The target is a PLD phosphodiesterase domain-containing protein from Pentapetalae.

Target sequence: MSNKQRIVKLFCPLVSKAVWLVVWDEQRLDLGSIARTFGLDPSTLKLNGHFISRGVDFIASSVTWNSLISFFSARGFSTGKNHQDALIVDGKLTKLGSNNMKSSWDSSLWVISFDH

Starting minibinder sequence: SVFQLTVTFTLRDGSTVTIYAAVDEDDPDGDVIFFMEPDEGVDLTPAEIWRELRRRSAALSPELARLIRRFGPAEGLRRLVRLRLRRRRQ

A model of the two together, with the target as the first chain:
Amino acid sequence: MSNKQRIVKLFCPLVSKAVWLVVWDEQRLDLGSIARTFGLDPSTLKLNGHFISRGVDFIASSVTWNSLISFFSARGFSTGKNHQDALIVDGKLTKLGSNNMKSSWDSSLWVISFDH
Amino acid sequence: SVFQLTVTFTLRDGSTVTIYAAVDEDDPDGDVIFFMEPDEGVDLTPAEIWRELRRRSAALSPELARLIRRFGPAEGLRRLVRLRLRRRRQ
């Protein structure tokens, strides 16, 4: 079993917000959670300029963090491993806007995980 | 190891969109993952990108166009990457 823990930095220029995620290699991406973190419509979410999906439904994903990072690393894109190498998050603001996210959540570190 | 197809097409304004369709070679019936890389400044949604692929598929590949006509763009491309992997193994 090679389920390695990673800390991944995400940065969304549109809302000037950065977070650090603690994830595992075999953990599936939760694109909906990422989009909500930045106040973005999940159907418009891009990571390093890329839409990622199994088909036309971009909310449900079987892509693991290891698969994503391997794809970006192989092509010379950032992998989120440090401040200078953040994964760039883009998308369109939701109809409710990003300012309606819980204002008490000012933490620069967010955890996205699942039960093993 | 990953087997993938890359499809690149040009929009009317000269910008491009690239779609990567990837599958694990050791699990050829596994999930096919799509990565869509529109050029900077392209303001298309994933659904619009699939429609653009459908519209342009005949000029790209007759094989892809036939699959897209029958199954739609996402399922057509999924079937194409699996078909190409099977042919590679022969």
């Amino acid at each position: 079993m090679s389920n390695k823990q990673r800390i991944v930095k995400l940065f969304c220029p549109l809302v000037s917000k950065a977070v650090w995620l603690v994830v595992w290699d075999e953990q599936r991406l939760d694109l909906g959670s990422i989009a909500r973190t930045f106040g973005l419509d999940p159907s418009t979410l891009k990571l390093n300029g890329h839409f990622i999906s199994r088909g036309v439904d971009f909310i449900a994903s079987s892509v693991t963090w290891n698969s994503l990072i391997s794809f970006f690393s192989a092509r010379g894109f950032s992998t989120g491993k440090n401040h200078q190498d953040a994964l760039i998050v883009d998308g369109k603001l939701t109809k409710l806007g990003s300012n309606n996210m819980k204002s008490s959540w000012d933490s620069s570190l967010w955890v996205i995980s699942f039960d093993h | 190891s990953v087997f993938q197809l890359t499809v690149t097409f040009t929009l009317r304004d000269g910008s491009t969109v690239t779609i990567y369709a990837a599958v694990d070679e050791d699990d050829p019936d596994g999930d096919v993952i799509f990565f869509m890389e529109p050029d900077e400044g392209v303001d298309l949604t994933p659904a619009e990108i699939w429609r653009e692929l459908r519209r342009r598929s005949a000029a790209l590949s007759p094989e892809l166009a036939r699959l897209i006509r029958r199954f739609g763009p996402a399922e057509g491309l999924r079937r194409l990457v699996r078909l190409r992997l099977r042919r590679r193994r022969q």

All structures and outcomes described here are computed predictions, and none has been confirmed by experiment.

## Round 1: I33P

The I33P substitution, in the binder's third strand, seems to do little to predicted binding. The pose shifts, but proline rests against target V63 as isoleucine does, which may be enough to preserve this hydrophobic contact. The starting design remains the parent, the best design so far and the basis for the next substitution.

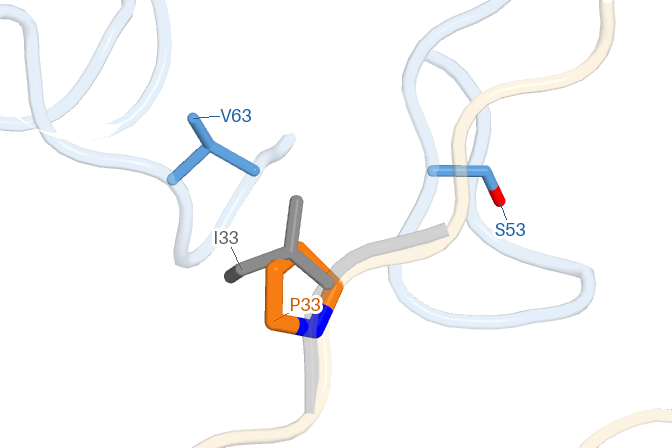
I33P near target S53 and V63, with the old binder laid onto the new pose, the old side chain gray, the new one orange and target residues blue. Only one of the repeated predictions is pictured each time, with dashes for its possible hydrogen bonds; the description keeps to bonds found in a majority of the models.

## Round 2: D43Y

In the D43Y variant, predicted recognition of the target is poorer than in the parent. Binder D43 sits in a loop and forms a salt bridge with target K92. Tyrosine has no charge to offer the lysine, a plausible reason why the variant cannot be placed reliably. Aspartate stays.

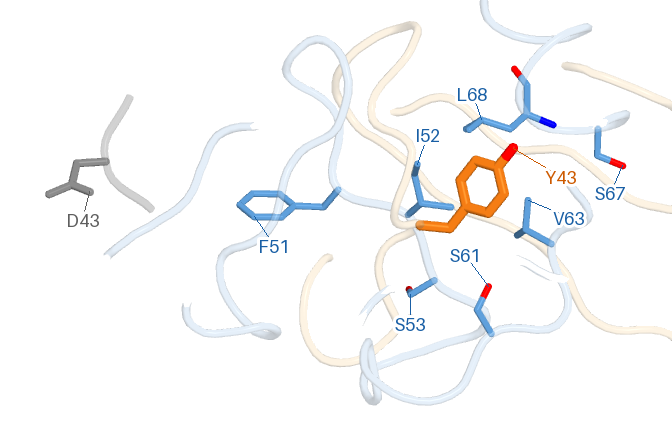
D43Y laid onto the parent's pose, near target F51, I52, S53 and V63.

## Round 3: M36F

For binding to the target, M36F is predicted to be harmful. Binder M36, in the third strand, makes a backbone hydrogen bond with target F51 and lies against target F51 and F58. The variant has no dependable pose and is dropped; a rigid ring may fit poorly where flexible methionine can adapt.

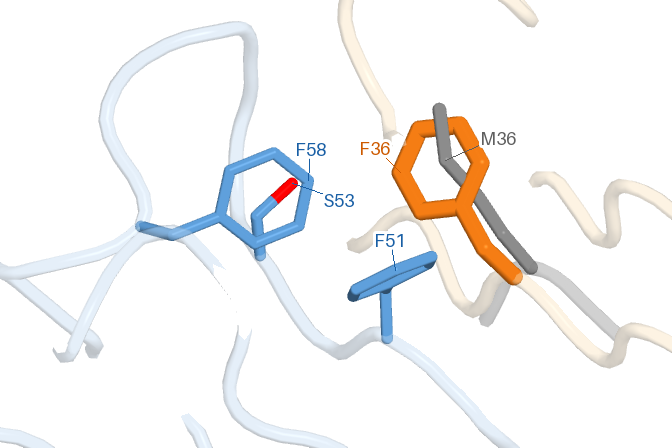
M36F overlaid on the parent's pose, with target F51, S53 and F58.

## Round 4: D43W

D43W yields a far looser predicted binder, with no well-defined position on the target. Like tyrosine, tryptophan replaces the loop's charged partner for target K92 with a bulky, neutral ring. Lost charge, added bulk or both could be responsible, and the parent is kept.

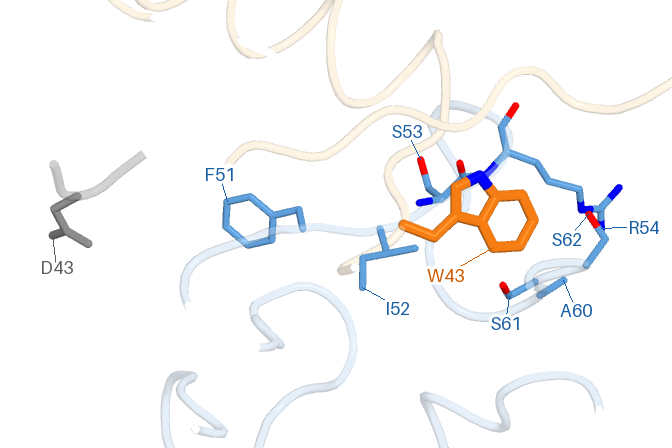
D43W laid onto the parent's pose, near target F51, S53, R54 and S62.

## Round 5: F34H

Versus the parent, F34H is expected to be the weaker binder. Binder F34, in the third strand, pairs its backbone with target S53 and covers target S53, R54 and G55. Histidine is smaller and more polar, so it may cover this loop less well. Its placement is uncertain, and phenylalanine stays.

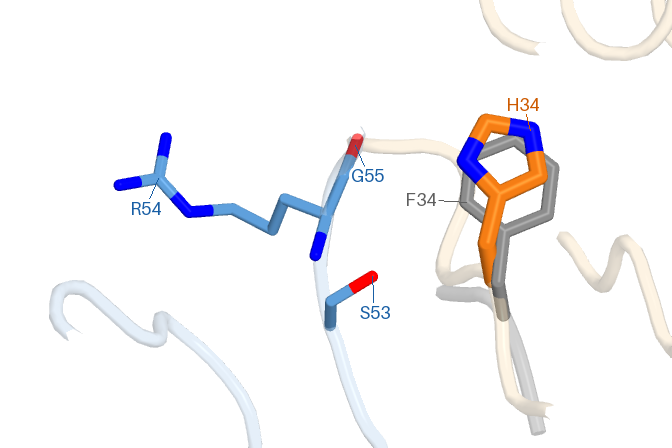
F34H overlaid on the parent's pose, with target S53, R54 and G55.

## Round 6: P38L

The P38L substitution seems to hurt predicted binding severely. Binder P38, in the third strand, rests on target F51, and proline rings often pair well with aromatic ones. Leucine is also hydrophobic but gives no reliable pose, suggesting that shape or backbone restraint matters here. It is not kept.

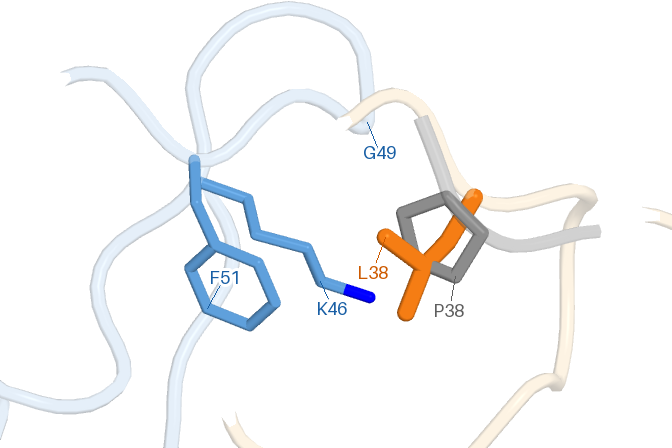
P38L laid onto the parent's pose, near target K46, G49 and F51.

## Round 7: P38S

In the P38S variant, modelled recognition is far poorer than in the parent, and the pose is again unresolved. A small polar residue and a larger hydrophobic one both fall well short, which points to a specific role for proline's ring beside target F51. Proline stays.

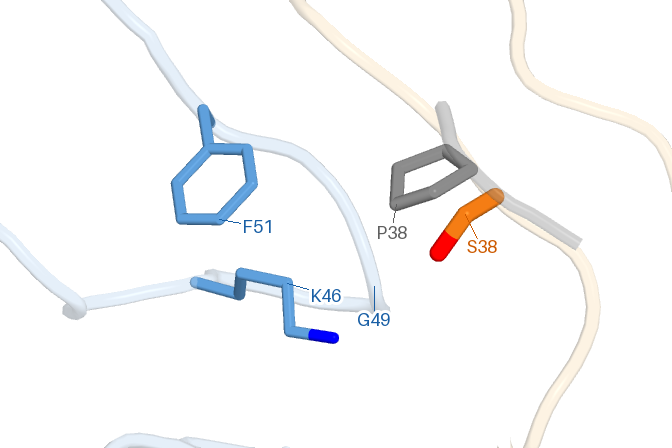
P38S overlaid on the parent's pose, with target K46, G49 and F51.

## Round 8: A74L

For predicted binding, A74L is harmful. Binder A74, in the third helix, lies against target G55. Glycine allows a close approach that suits a methyl group, and leucine probably needs more room than is available. The variant finds no convincing position and is set aside.

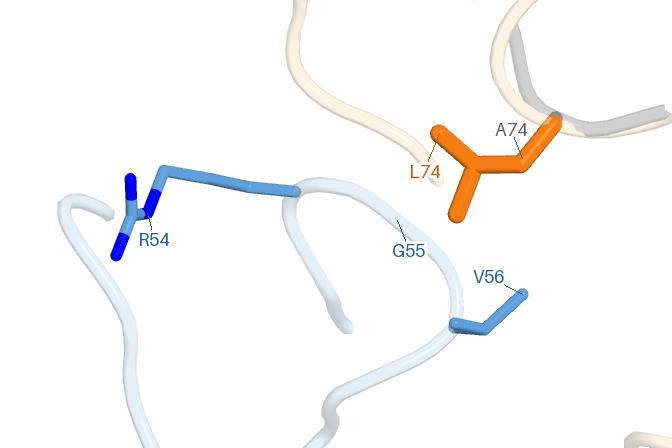
A74L laid onto the parent's pose, near target R54, G55 and V56.

## Round 9: D31N

D31N yields a looser binder in the prediction. Binder D31, in a loop, touches target R54 and hydrogen-bonds to target S62. Asparagine has nearly the same shape, yet the pose becomes uncertain, suggesting that negative charge near the arginine matters. Aspartate is retained.

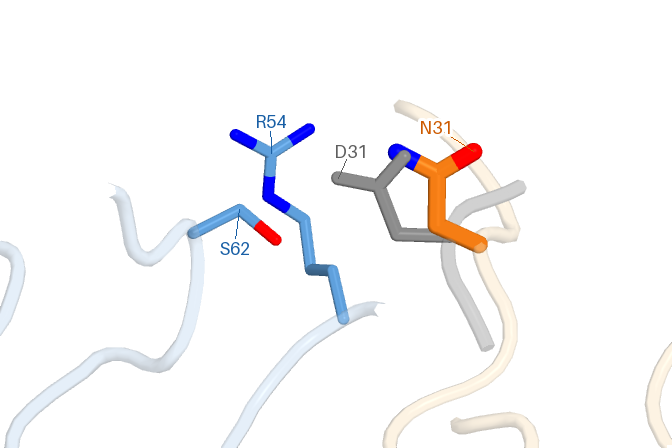
D31N overlaid on the parent's pose, with target R54 and S62.

## Round 10: I33L

Versus the parent, I33L is predicted to bind more weakly and is not kept. Isoleucine meets target V63, whereas the leucine variant cannot be placed with confidence. Since proline is tolerated here, the site may prefer bulk held close to the backbone over leucine's more distant branch.

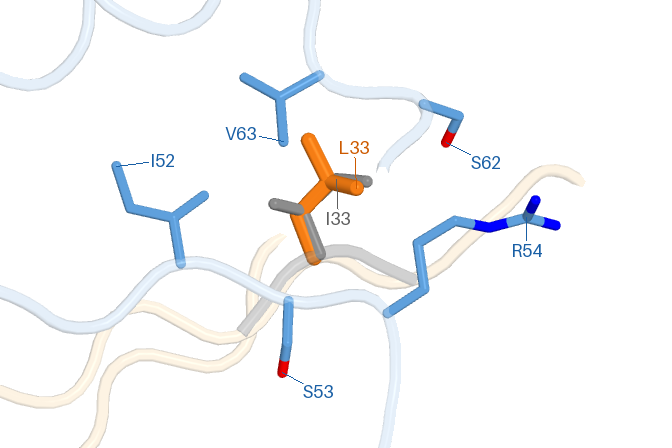
I33L with target I52, S53, R54, S62 and V63.

## Round 11: Q4T

The Q4T substitution seems to help predicted binding. Binder Q4, in the first strand, hydrogen-bonds to target R75; threonine makes no lasting target contact, and the pose shifts. The contacts do not explain the gain, though threonine's preference for strands may contribute. This variant becomes the parent.

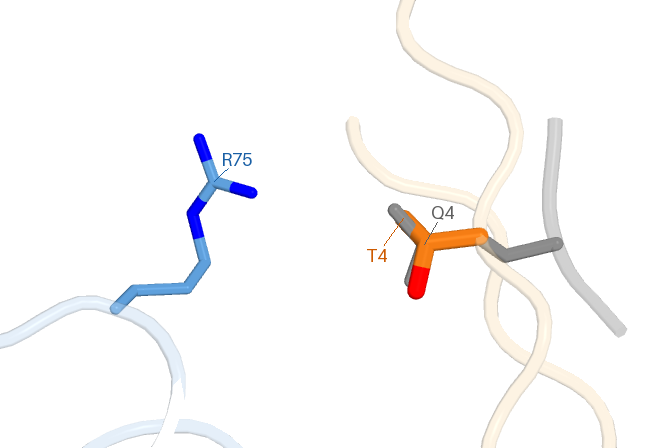
Q4T with target R75.

## Round 12: F34M

In the F34M variant, computed recognition is poorer than in the new parent. The binder adopts a different pose: its residue 34 leaves target S53, R54 and G55, pairs its backbone with target V22 and lies against target V22 and W24. Together with F34H, this suggests that the original site favors a broad, nonpolar ring. Phenylalanine stays.

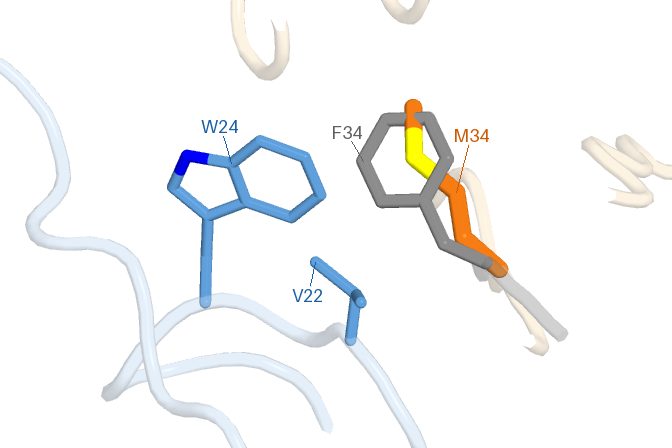
F34M near target V22 and W24, with the old binder laid onto the new pose.

## Round 13: F35L

For binding to the target, F35L is computed to be harmful. Binder F35, in the third strand, contacts target I52 and F71, spanning a strand and a helix. Leucine may lack the reach or the aromatic face to engage both. The variant has no trustworthy pose and is dropped.

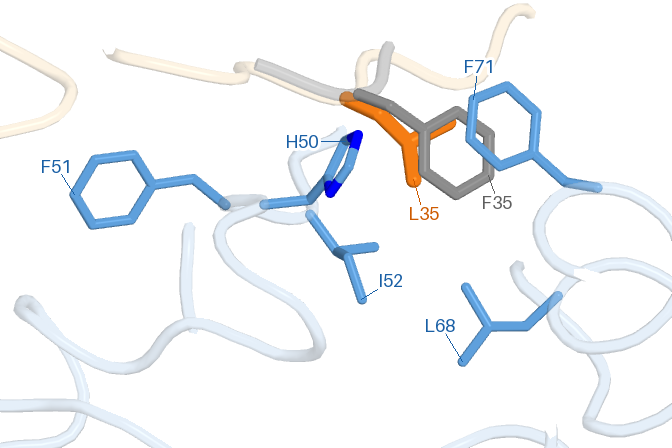
F35L with target H50, F51, I52, L68 and F71.

## Round 14: M36V

M36V yields a binder predicted to be about equivalent to the parent, which is kept. In this parent, M36 touches target F51 but no longer target F58, and valine preserves both that contact and the backbone hydrogen bond. The position seems to accept aliphatic side chains more readily than the ring tried earlier.

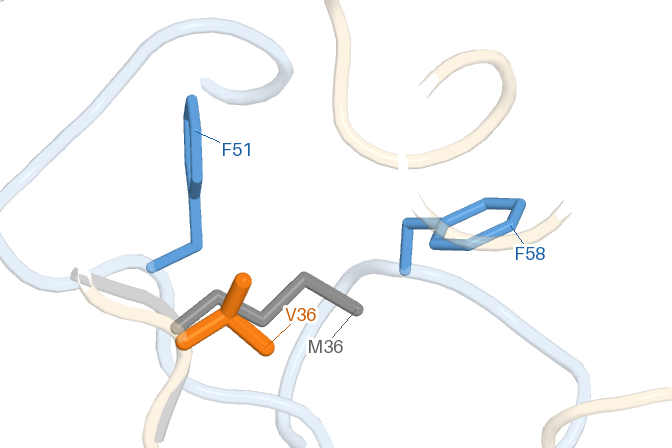
M36V with target F51 and F58.

## Round 15: D39S

Versus the parent, D39S is expected to be the stronger binder. The position lies in the binder loop just after the third strand, and neither residue touches the target consistently. Any benefit is presumably indirect, perhaps through loop shape or the removal of a charge. D39S joins Q4T in the parent.

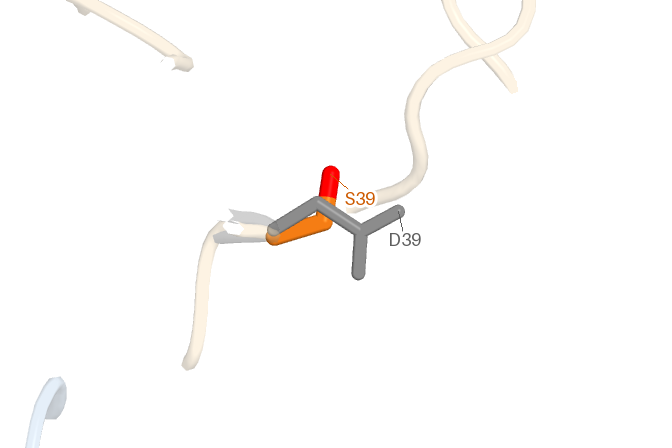
D39S, with no target residue close enough to be drawn.

## Round 16: V81A

The V81A substitution seems to improve modelled binding. Neither valine nor alanine at this site in the binder's third helix makes a steady target contact, so the cause is unclear. Alanine favors helices and might steady the one that presents binder A74 and R78 to the target. V81A is carried forward.

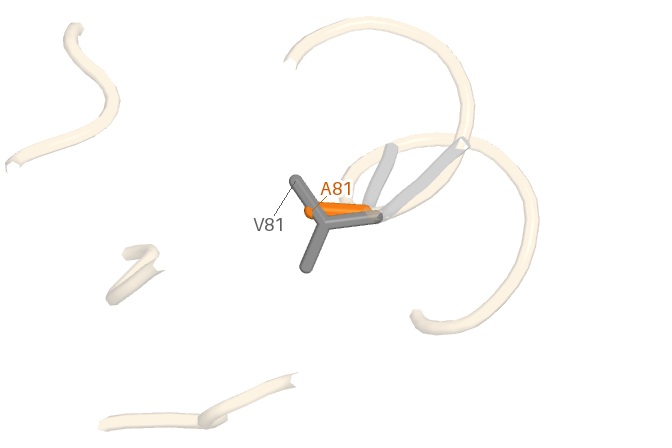
V81A, with no target residue near enough to show.

## Round 17: F35R

In the F35R variant, predicted recognition is far poorer than in the parent, and no reliable pose emerges. Arginine would bring a charge to the hydrophobic patch formed by target I52 and F71. That probably costs more than leucine's smaller nonpolar surface does, and phenylalanine is retained.

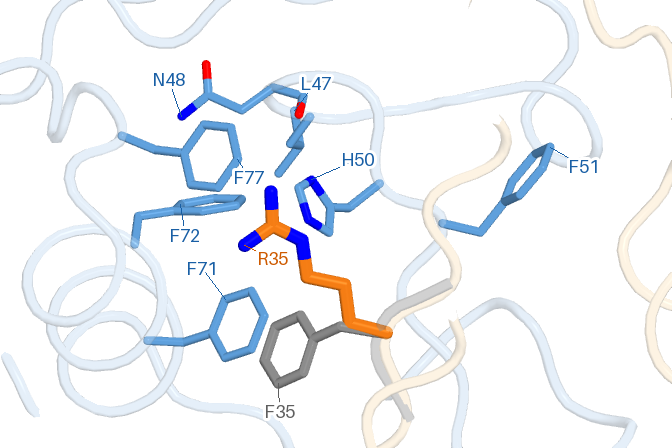
F35R laid onto the parent's pose, near target H50, F51, F71 and F77.

## Round 18: D31Q

For predicted binding, D31Q is very harmful and is not kept. In the current parent, D31 forms a salt bridge with target R54. Glutamine still touches that arginine and hydrogen-bonds to both it and target S62, but the charge pairing is gone. As with asparagine, a neutral amide appears to be a poor replacement for the carboxylate.

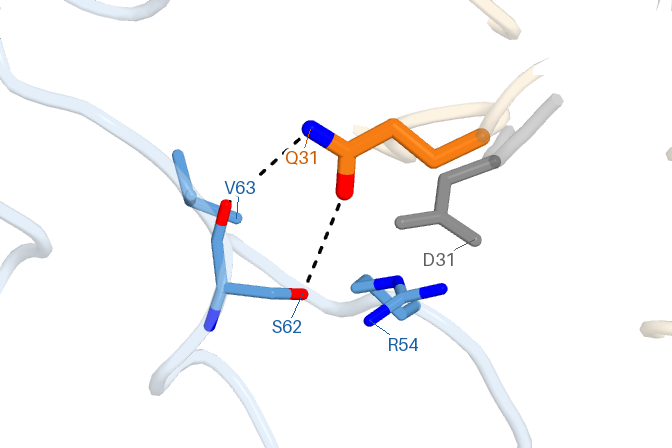
D31Q with target R54, S62 and V63.

## The final design

The best design carries Q4T/D39S/V81A and is predicted to bind far better than the starting one.

Final sequence: SVFTLTVTFTLRDGSTVTIYAAVDEDDPDGDVIFFMEPSEGVDLTPAEIWRELRRRSAALSPELARLIRRFGPAEGLRRLARLRLRRRRQ

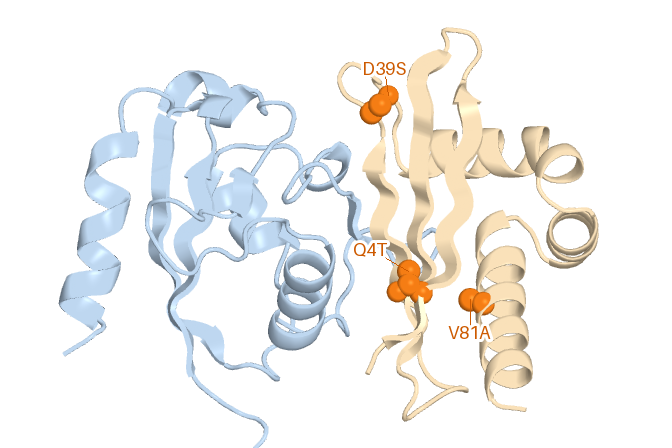
The whole final complex, with the target pale blue, the binder pale orange and the Q4T/D39S/V81A side chains as orange spheres.

## What the target wants

The predictions favor a binder strand that pairs its backbone with target F51 and S53, through binder positions 36 and 34, and lays nonpolar side chains on the surrounding surface. They prefer phenylalanine at 34, over target S53 to G55, and at 35, against target I52 and F71. Proline is favored at 38, beside target F51. There is some latitude at 33, where isoleucine or proline meets target V63, and at 36, where methionine or valine serves.

Around this strand, the predictions favor aspartates at binder 31 and 43, opposite target R54 and K92, and a small residue at 74 against target G55. Binder Y20, E37, P46, I49 and R78 also make contacts, but their preferences are untested. All the computed gains come from T4, S39 and A81, which have no steady target contact, so positions outside the interface deserve attention too.

The predictions argue against neutral replacements for either aspartate, leucine at 33 or 74, phenylalanine at 36, and loss of the rings at 34, 35 and 38. Putting a positive charge at 35, against the target's hydrophobic patch, is among the changes they disfavor most.